# Nanobody variants against a Methanomicrobiales HEAT repeat protein

A histidine, whose ring can both pack and hydrogen bond, sits beside a tyrosine on a helical face of the target, a HEAT repeat domain-containing protein from Methanomicrobiales. The binder is a nanobody (VHH). All structures and binding outcomes described here come from a predictive model, and none is measured.

Target sequence: MPAEPGSDQYPGPDTDPNDADARLYHFITMLDREDPSHRWKAAEALARIRDERSVEPLIHVLTDEDWRVRQKAAWALGQIGDPRALVPLRRALMHEREGVKEIILEALDEIKRAL

Starting nanobody: QVQLQESGGGLVQPGGSLRLSCAASGFTSNTISLSWVRQAPGEGREWVSVINYNTGRTYYVDSVKGRFTIARDNVKNTLYLLMDSLKSDDTAVYYCAKIDELTDDSFITYWGQGTQVTVSS

Modelled complex:
Amino acid sequence: MPAEPGSDQYPGPDTDPNDADARLYHFITMLDREDPSHRWKAAEALARIRDERSVEPLIHVLTDEDWRVRQKAAWALGQIGDPRALVPLRRALMHEREGVKEIILEALDEIKRAL
Amino acid sequence: QVQLQESGGGLVQPGGSLRLSCAASGFTSNTISLSWVRQAPGEGREWVSVINYNTGRTYYVDSVKGRFTIARDNVKNTLYLLMDSLKSDDTAVYYCAKIDELTDDSFITYWGQGTQVTVSS
């Protein structure tokens, strides 16, 4: 019996179109893009993925210069429900504008209910 | 054509150290991130560490925090994983991965061929 070729098992480009972790890290890195619309879209995507690995990156953008990014980050943290966000969200609340404050309060409530 | 080649794997005793390298060739102008990903026999892939290409911000899976360090040499276009305090649970094939942006909403992941790390006494 001839031996099977040993090198055909290498991954190639586009080897896993269902790779959820590659998708997760794609959006985590998009939180650092220069255009704020990319940043808040990334926060929205991370909220739908609901993976705890996005919590620390989302906390980081709670101080983003763009209020829409801050709002989406707070909303995403509420959707994920990880208690690591409680202190950062309370801190952000003290410095926010009205529309973002409302979202932070809702996120805090959602996280506390999940405890 | 993008090619990634890992090196530096081997057999090491528990508590030992290794440095993995990933040499990149080909086009890289739209790179988002570089990563180390490992896979033990019979298990799924685990993203071990990620470095944001533009900002240098790093991420680590909890099981390697404080023991592993991801680093990039911009001059040599080489990605490193410095592994200290190795444990038997770290035994796996280690791949470097490169995520490039295709459009605003889509990406492509390039993978290396892998380098074996074995931690056993």

Residues are numbered sequentially along each chain, without an antibody numbering scheme. Each round alters the template, meaning the best design so far, and is compared with it.

## Round 1: p.Val50Tyr and p.Tyr110Phe

With p.Val50Tyr in CDR2 and p.Tyr110Phe in CDR3, the nanobody ranks lower. One change adds an aromatic ring and the other removes a hydroxyl. Neither this variant nor the start can be placed reliably on the target, so contacts offer no explanation. The start remains the template.

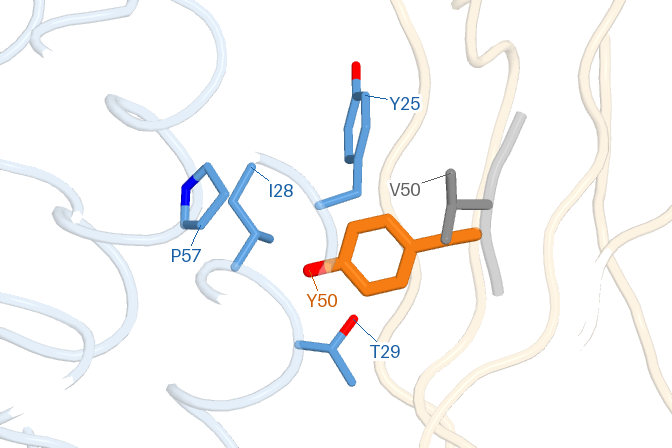
Binder change p.Val50Tyr, with the old side chain in gray, the new one in orange, and target Tyr25, Ile28, Thr29 and Pro57 in blue. Dashes in these pictures mark polar contacts in a single prediction; the text counts only contacts that most of the models share.

## Round 2: p.Ile32Thr

Computed binding goes up sharply with p.Ile32Thr in CDR1. The nanobody now takes a credible position, where the smaller, polar threonine just grazes target His26, Thr29 and Arg33. Such light contact hardly explains the gain, though threonine may suit these polar neighbours or the loop's shape better than isoleucine. This variant becomes the template.

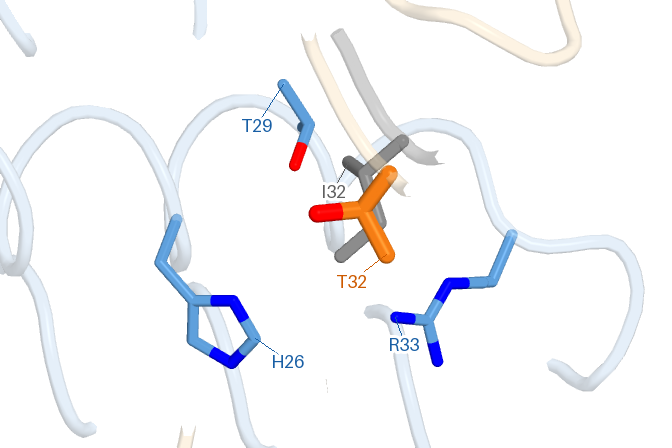
Binder change p.Ile32Thr beside target His26, Thr29 and Arg33.

## Round 3: p.Val50Tyr and p.Asn52Glu

The CDR2 pair p.Val50Tyr and p.Asn52Glu ranks far lower and is dropped. In the template, binder Val50 rests against target Tyr25, while binder Asn52 hydrogen bonds to target Asp32 and the backbone of Thr29. The variant has no dependable placement. Added bulk or a negative charge near the target aspartate could be responsible, but this round cannot separate them.

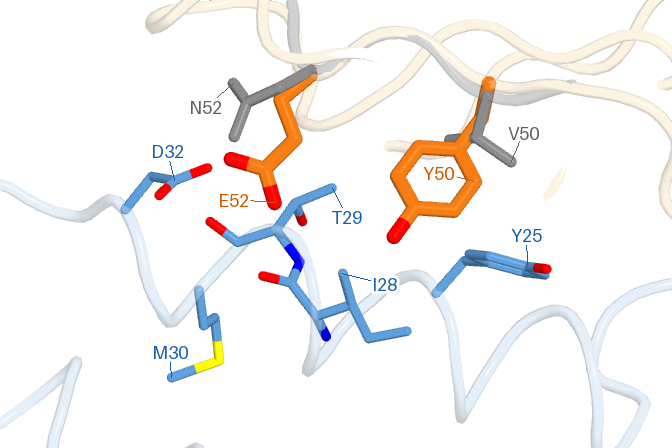
Binder changes p.Asn52Glu and p.Val50Tyr, laid onto the earlier pose, with target Tyr25, Ile28, Thr29, Met30 and Asp32.

## Round 4: p.Tyr59Lys

After p.Tyr59Lys in CDR2, computed binding goes down steeply. The tyrosine lies against target Ile28 and Pro57, whereas the lysine variant's position is uncertain. A flexible, charged chain is probably a poor substitute for a ring on this nonpolar patch. The template keeps tyrosine.

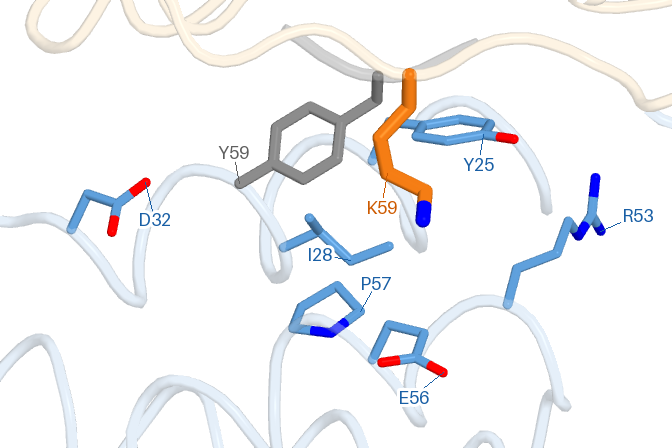
Binder change p.Tyr59Lys among target Tyr25, Ile28, Asp32, Arg53, Glu56 and Pro57.

## Round 5: p.Asp104Ser

The CDR3 change p.Asp104Ser leaves the ranking about level. Aspartate only brushes target His26, Met30 and His38, and serine, in a shifted pose, brushes Met30 alone. The acid seems to contribute little here, and the template stays as it is.

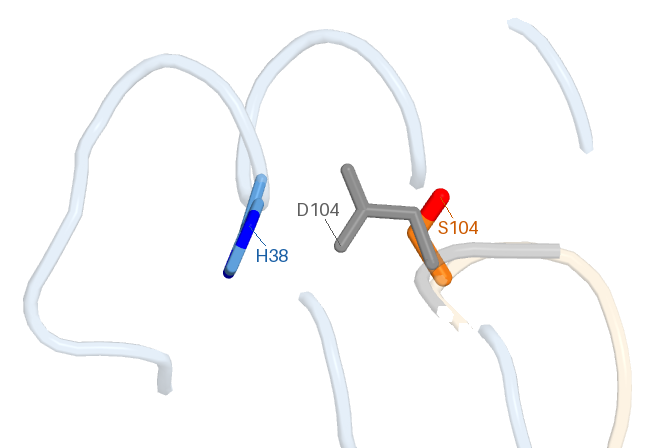
Binder change p.Asp104Ser near target His38.

## Round 6: p.Arg57His and p.Ile99Pro

Combining p.Arg57His in CDR2 with p.Ile99Pro in CDR3 gives a design that ranks far lower. In the template, binder Arg57 forms a salt bridge with target Asp32 and both packs against and hydrogen bonds to target His60. Binder Ile99 sits against target Ala22. The variant no longer docks convincingly. Histidine lacks arginine's reach and dependable charge, and proline restricts the backbone, so either could be at fault. Neither is kept.

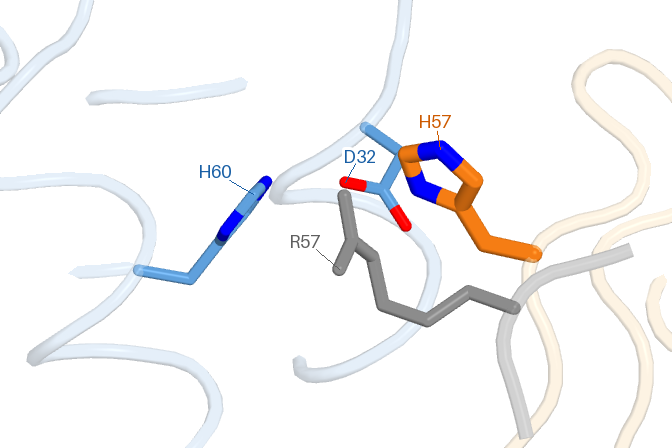
Binder change p.Arg57His with target Asp32 and His60.

## Round 7: p.Ser33Ala and p.Ile99Leu

Together, p.Ser33Ala in CDR1 and p.Ile99Leu in CDR3 rank higher. Alanine, like serine, only skims target Thr29. Leucine keeps isoleucine's contact with target Ala22 and also reaches Tyr25 and His26. As the pose adjusts, binder Asp104 gains a backbone hydrogen bond to target His26 and a salt bridge with target Lys41. Leucine's branching may fit the helix better, but the credit belongs to the pair, and both enter the template.

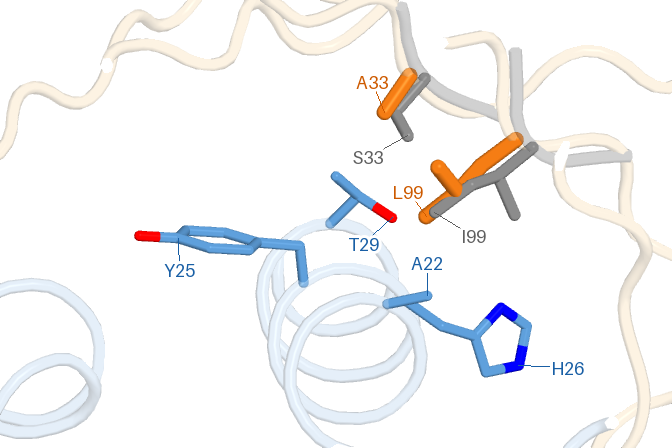
Binder changes p.Ile99Leu and p.Ser33Ala with target Ala22, Tyr25, His26 and Thr29.

## Round 8: p.Arg57Asn

Computed binding goes down with p.Arg57Asn in CDR2. A hydrogen bond replaces the salt bridge to target Asp32, and the contacts with target His60 disappear. The nanobody moves, and its Tyr59 leaves target Ile28 to hydrogen bond with Tyr25 and lean on Arg53. Arginine's length and charge both appear useful, and it stays in the template.

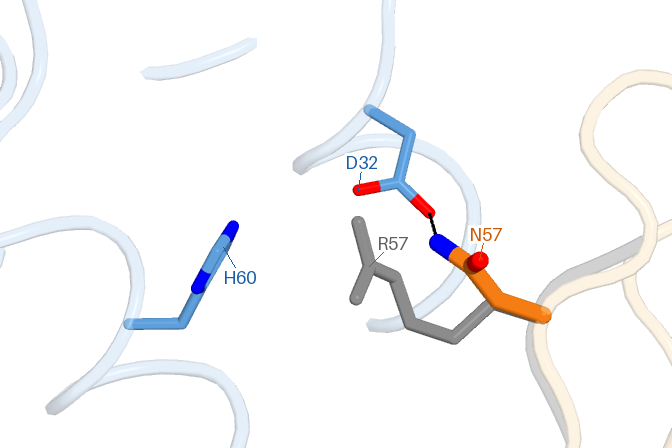
Binder change p.Arg57Asn with target Asp32 and His60.

## Round 9: p.Phe107Val

The design carrying p.Phe107Val in CDR3 ranks higher. Phenylalanine contacts target Ala22, Arg23 and His26, while valine retains Ala22 and His26. In the altered pose, binder framework residue Lys65 gains a salt bridge with target Glu56, although binder Leu99 loses target His26 and binder Asp104 loses target Lys41. The smaller side chain may let the whole nanobody settle more comfortably. Valine is carried forward.

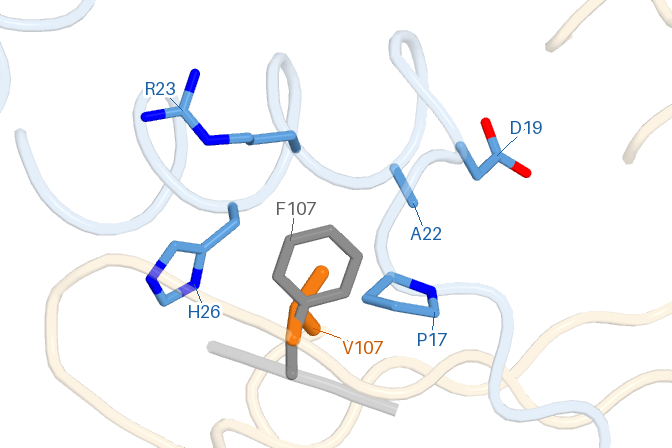
Binder change p.Phe107Val near target Pro17, Asp19, Ala22, Arg23 and His26.

## Round 10: p.Asn52Asp

In CDR2, p.Asn52Asp sends computed binding far down. Aspartate still rests on target Thr29, but loses asparagine's hydrogen bonds and puts a negative charge beside target Asp32. Links from binder Arg57, Tyr59 and Lys65 to target His60, Asp32 and Glu56, respectively, also break. Since the side chain hardly changes size, repulsion and the missing hydrogen bond donor are the likely causes. Asparagine stays.

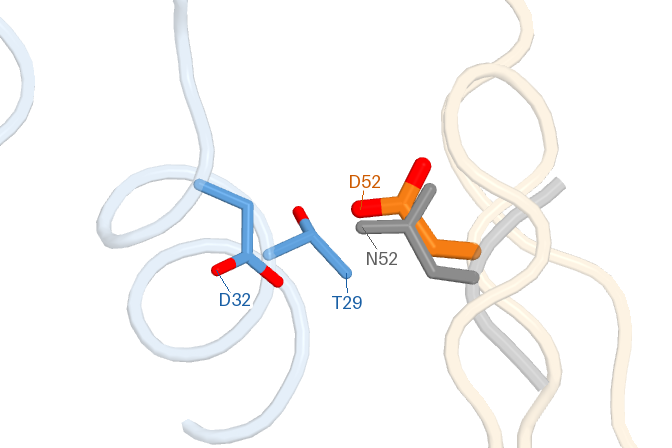
Binder change p.Asn52Asp beside target Thr29 and Asp32.

## Round 11: p.Asp105Gly

The CDR3 variant p.Asp105Gly ranks lower and is set aside. Aspartate makes a backbone hydrogen bond to target Arg23, whereas glycine merely grazes target His26. The pose moves, costing binder Asp104 its backbone bond to target His26 and binder Val107 its contact with target Ala22. Glycine's flexibility may loosen this stretch of loop.

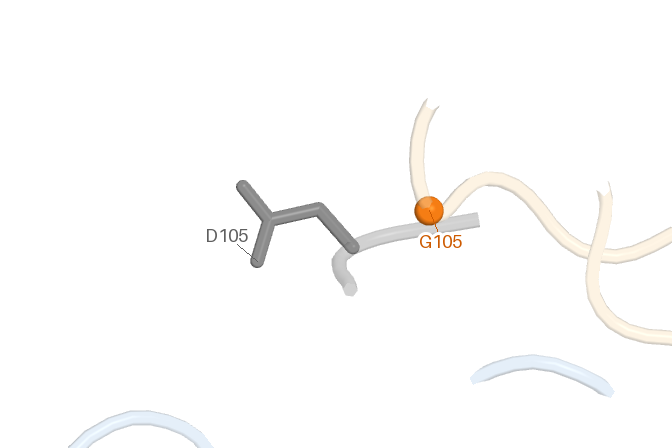
Binder change p.Asp105Gly, with the old binder laid onto the new pose and no target residue near enough to draw.

## Round 12: p.Val50Tyr

Made alone, p.Val50Tyr in CDR2 ranks far lower. Tyrosine keeps valine's contact with target Tyr25 and adds target Ile28, but binder Tyr59 loses its hydrogen bond to target Asp32. The ring may crowd its neighbours despite touching more of the target, which would also fit rounds 1 and 3. The template retains valine.

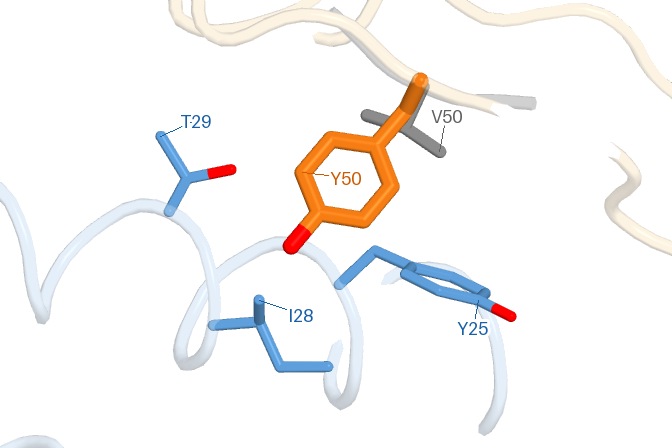
Binder change p.Val50Tyr with target Tyr25, Ile28 and Thr29.

## Round 13: p.Thr103Asp and p.Ile108Arg

Computed binding holds roughly steady with p.Thr103Asp and p.Ile108Arg in CDR3. Either residue at binder position 103 only skims target His26. At position 108, isoleucine's contact with target Thr15 gives way to arginine packing against and hydrogen bonding to target Tyr10. This may be an even trade, or the changes may offset each other. Neither is adopted.

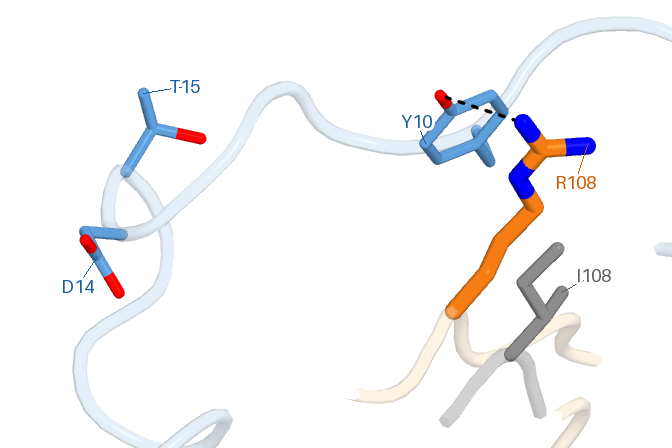
Binder change p.Ile108Arg near target Tyr10, Asp14 and Thr15.

## Round 14: p.Asp104Glu

With p.Asp104Glu in CDR3, the design ranks about the same. The longer acid keeps the backbone bond to target His26, adding a hydrogen bond to target His38 and a salt bridge with Lys41. Binder Tyr95 also meets target Pro11. The extra contacts bring no clear benefit, perhaps because water competes for the polar groups. The template is unchanged.

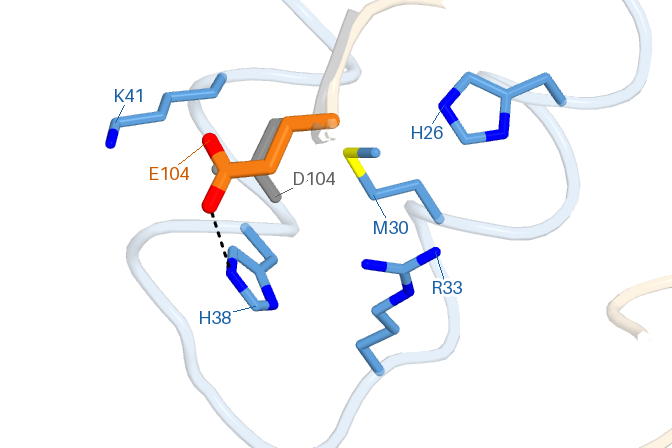
Binder change p.Asp104Glu among target His26, Met30, Arg33, His38 and Lys41.

## Round 15: p.Glu101Asn

The CDR3 change p.Glu101Asn takes computed binding down by a wide margin. Both side chains lie against target His26, but the shorter, neutral asparagine loses the salt bridge with target Arg33. That charge pair therefore looks important, and glutamate stays.

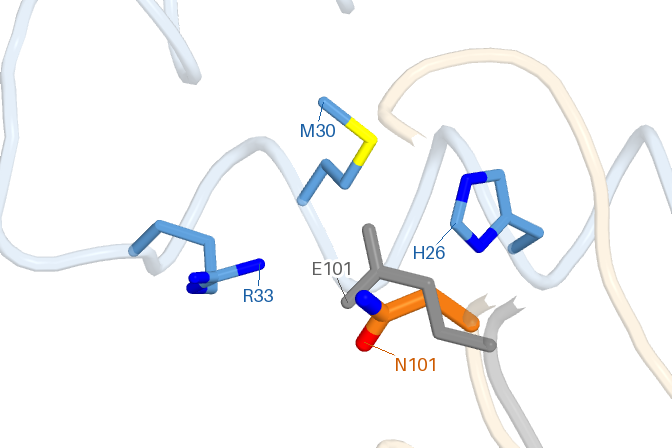
Binder change p.Glu101Asn with target His26, Met30 and Arg33.

## Round 16: p.Asp105Glu

After p.Asp105Glu in CDR3, the ranking is essentially unmoved. Glutamate preserves the backbone hydrogen bond to target Arg23 and adds contact with target Phe27. Taken with the glycine variant, this suggests that backbone shape matters more here than side chain length. The template keeps aspartate.

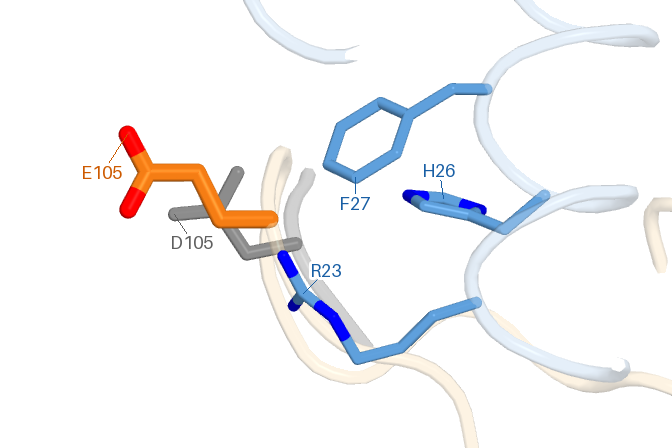
Binder change p.Asp105Glu with target Arg23, His26 and Phe27.

## The design with p.Ile32Thr, p.Ser33Ala, p.Ile99Leu and p.Phe107Val

The best design overall carries these four changes. It ranks far higher than the start, and its interface is predicted with confidence.

Final nanobody: QVQLQESGGGLVQPGGSLRLSCAASGFTSNTTALSWVRQAPGEGREWVSVINYNTGRTYYVDSVKGRFTIARDNVKNTLYLLMDSLKSDDTAVYYCAKLDELTDDSVITYWGQGTQVTVSS

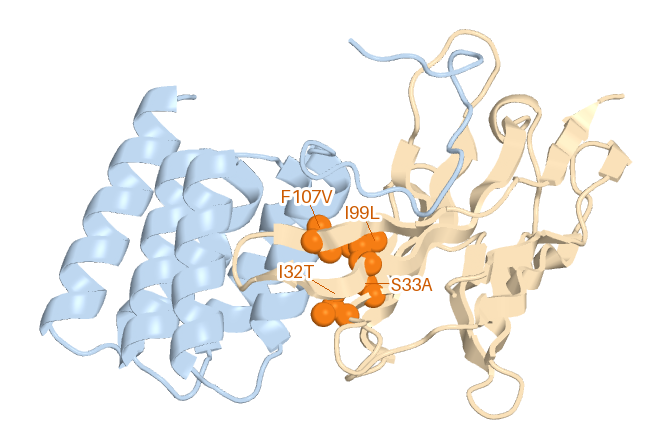
The whole final complex, with the target in pale blue, the binder in pale orange and side chains that differ from the start as orange spheres.

## What this target wants from a binder

The predictions favor complementary partners for the target's adjacent charges, Asp32 and Arg33: a neutral amide at binder position 52 and arginine at 57 for the first, and glutamate at 101 for the second.

Over target Ala22, Tyr25 and His26, they favor modest aliphatic side chains, namely binder Val50, Val107 and Leu99, the last tested only alongside Ala33. Binder Tyr59 supplies a ring for target Ile28 and Pro57, and threonine is strongly preferred to isoleucine at binder position 32. The nanobody's framework residues Trp47, Lys65 and Trp111 also make modelled contacts, but their importance is untested.

Binder position 104 tolerates serine or either acid, and position 105 accepts either acid. The predictions argue against tyrosine at binder position 50, an acid at 52, a short neutral residue at 57 or 101, lysine at 59 and glycine at 105. Extra contacts alone do not reliably raise computed binding.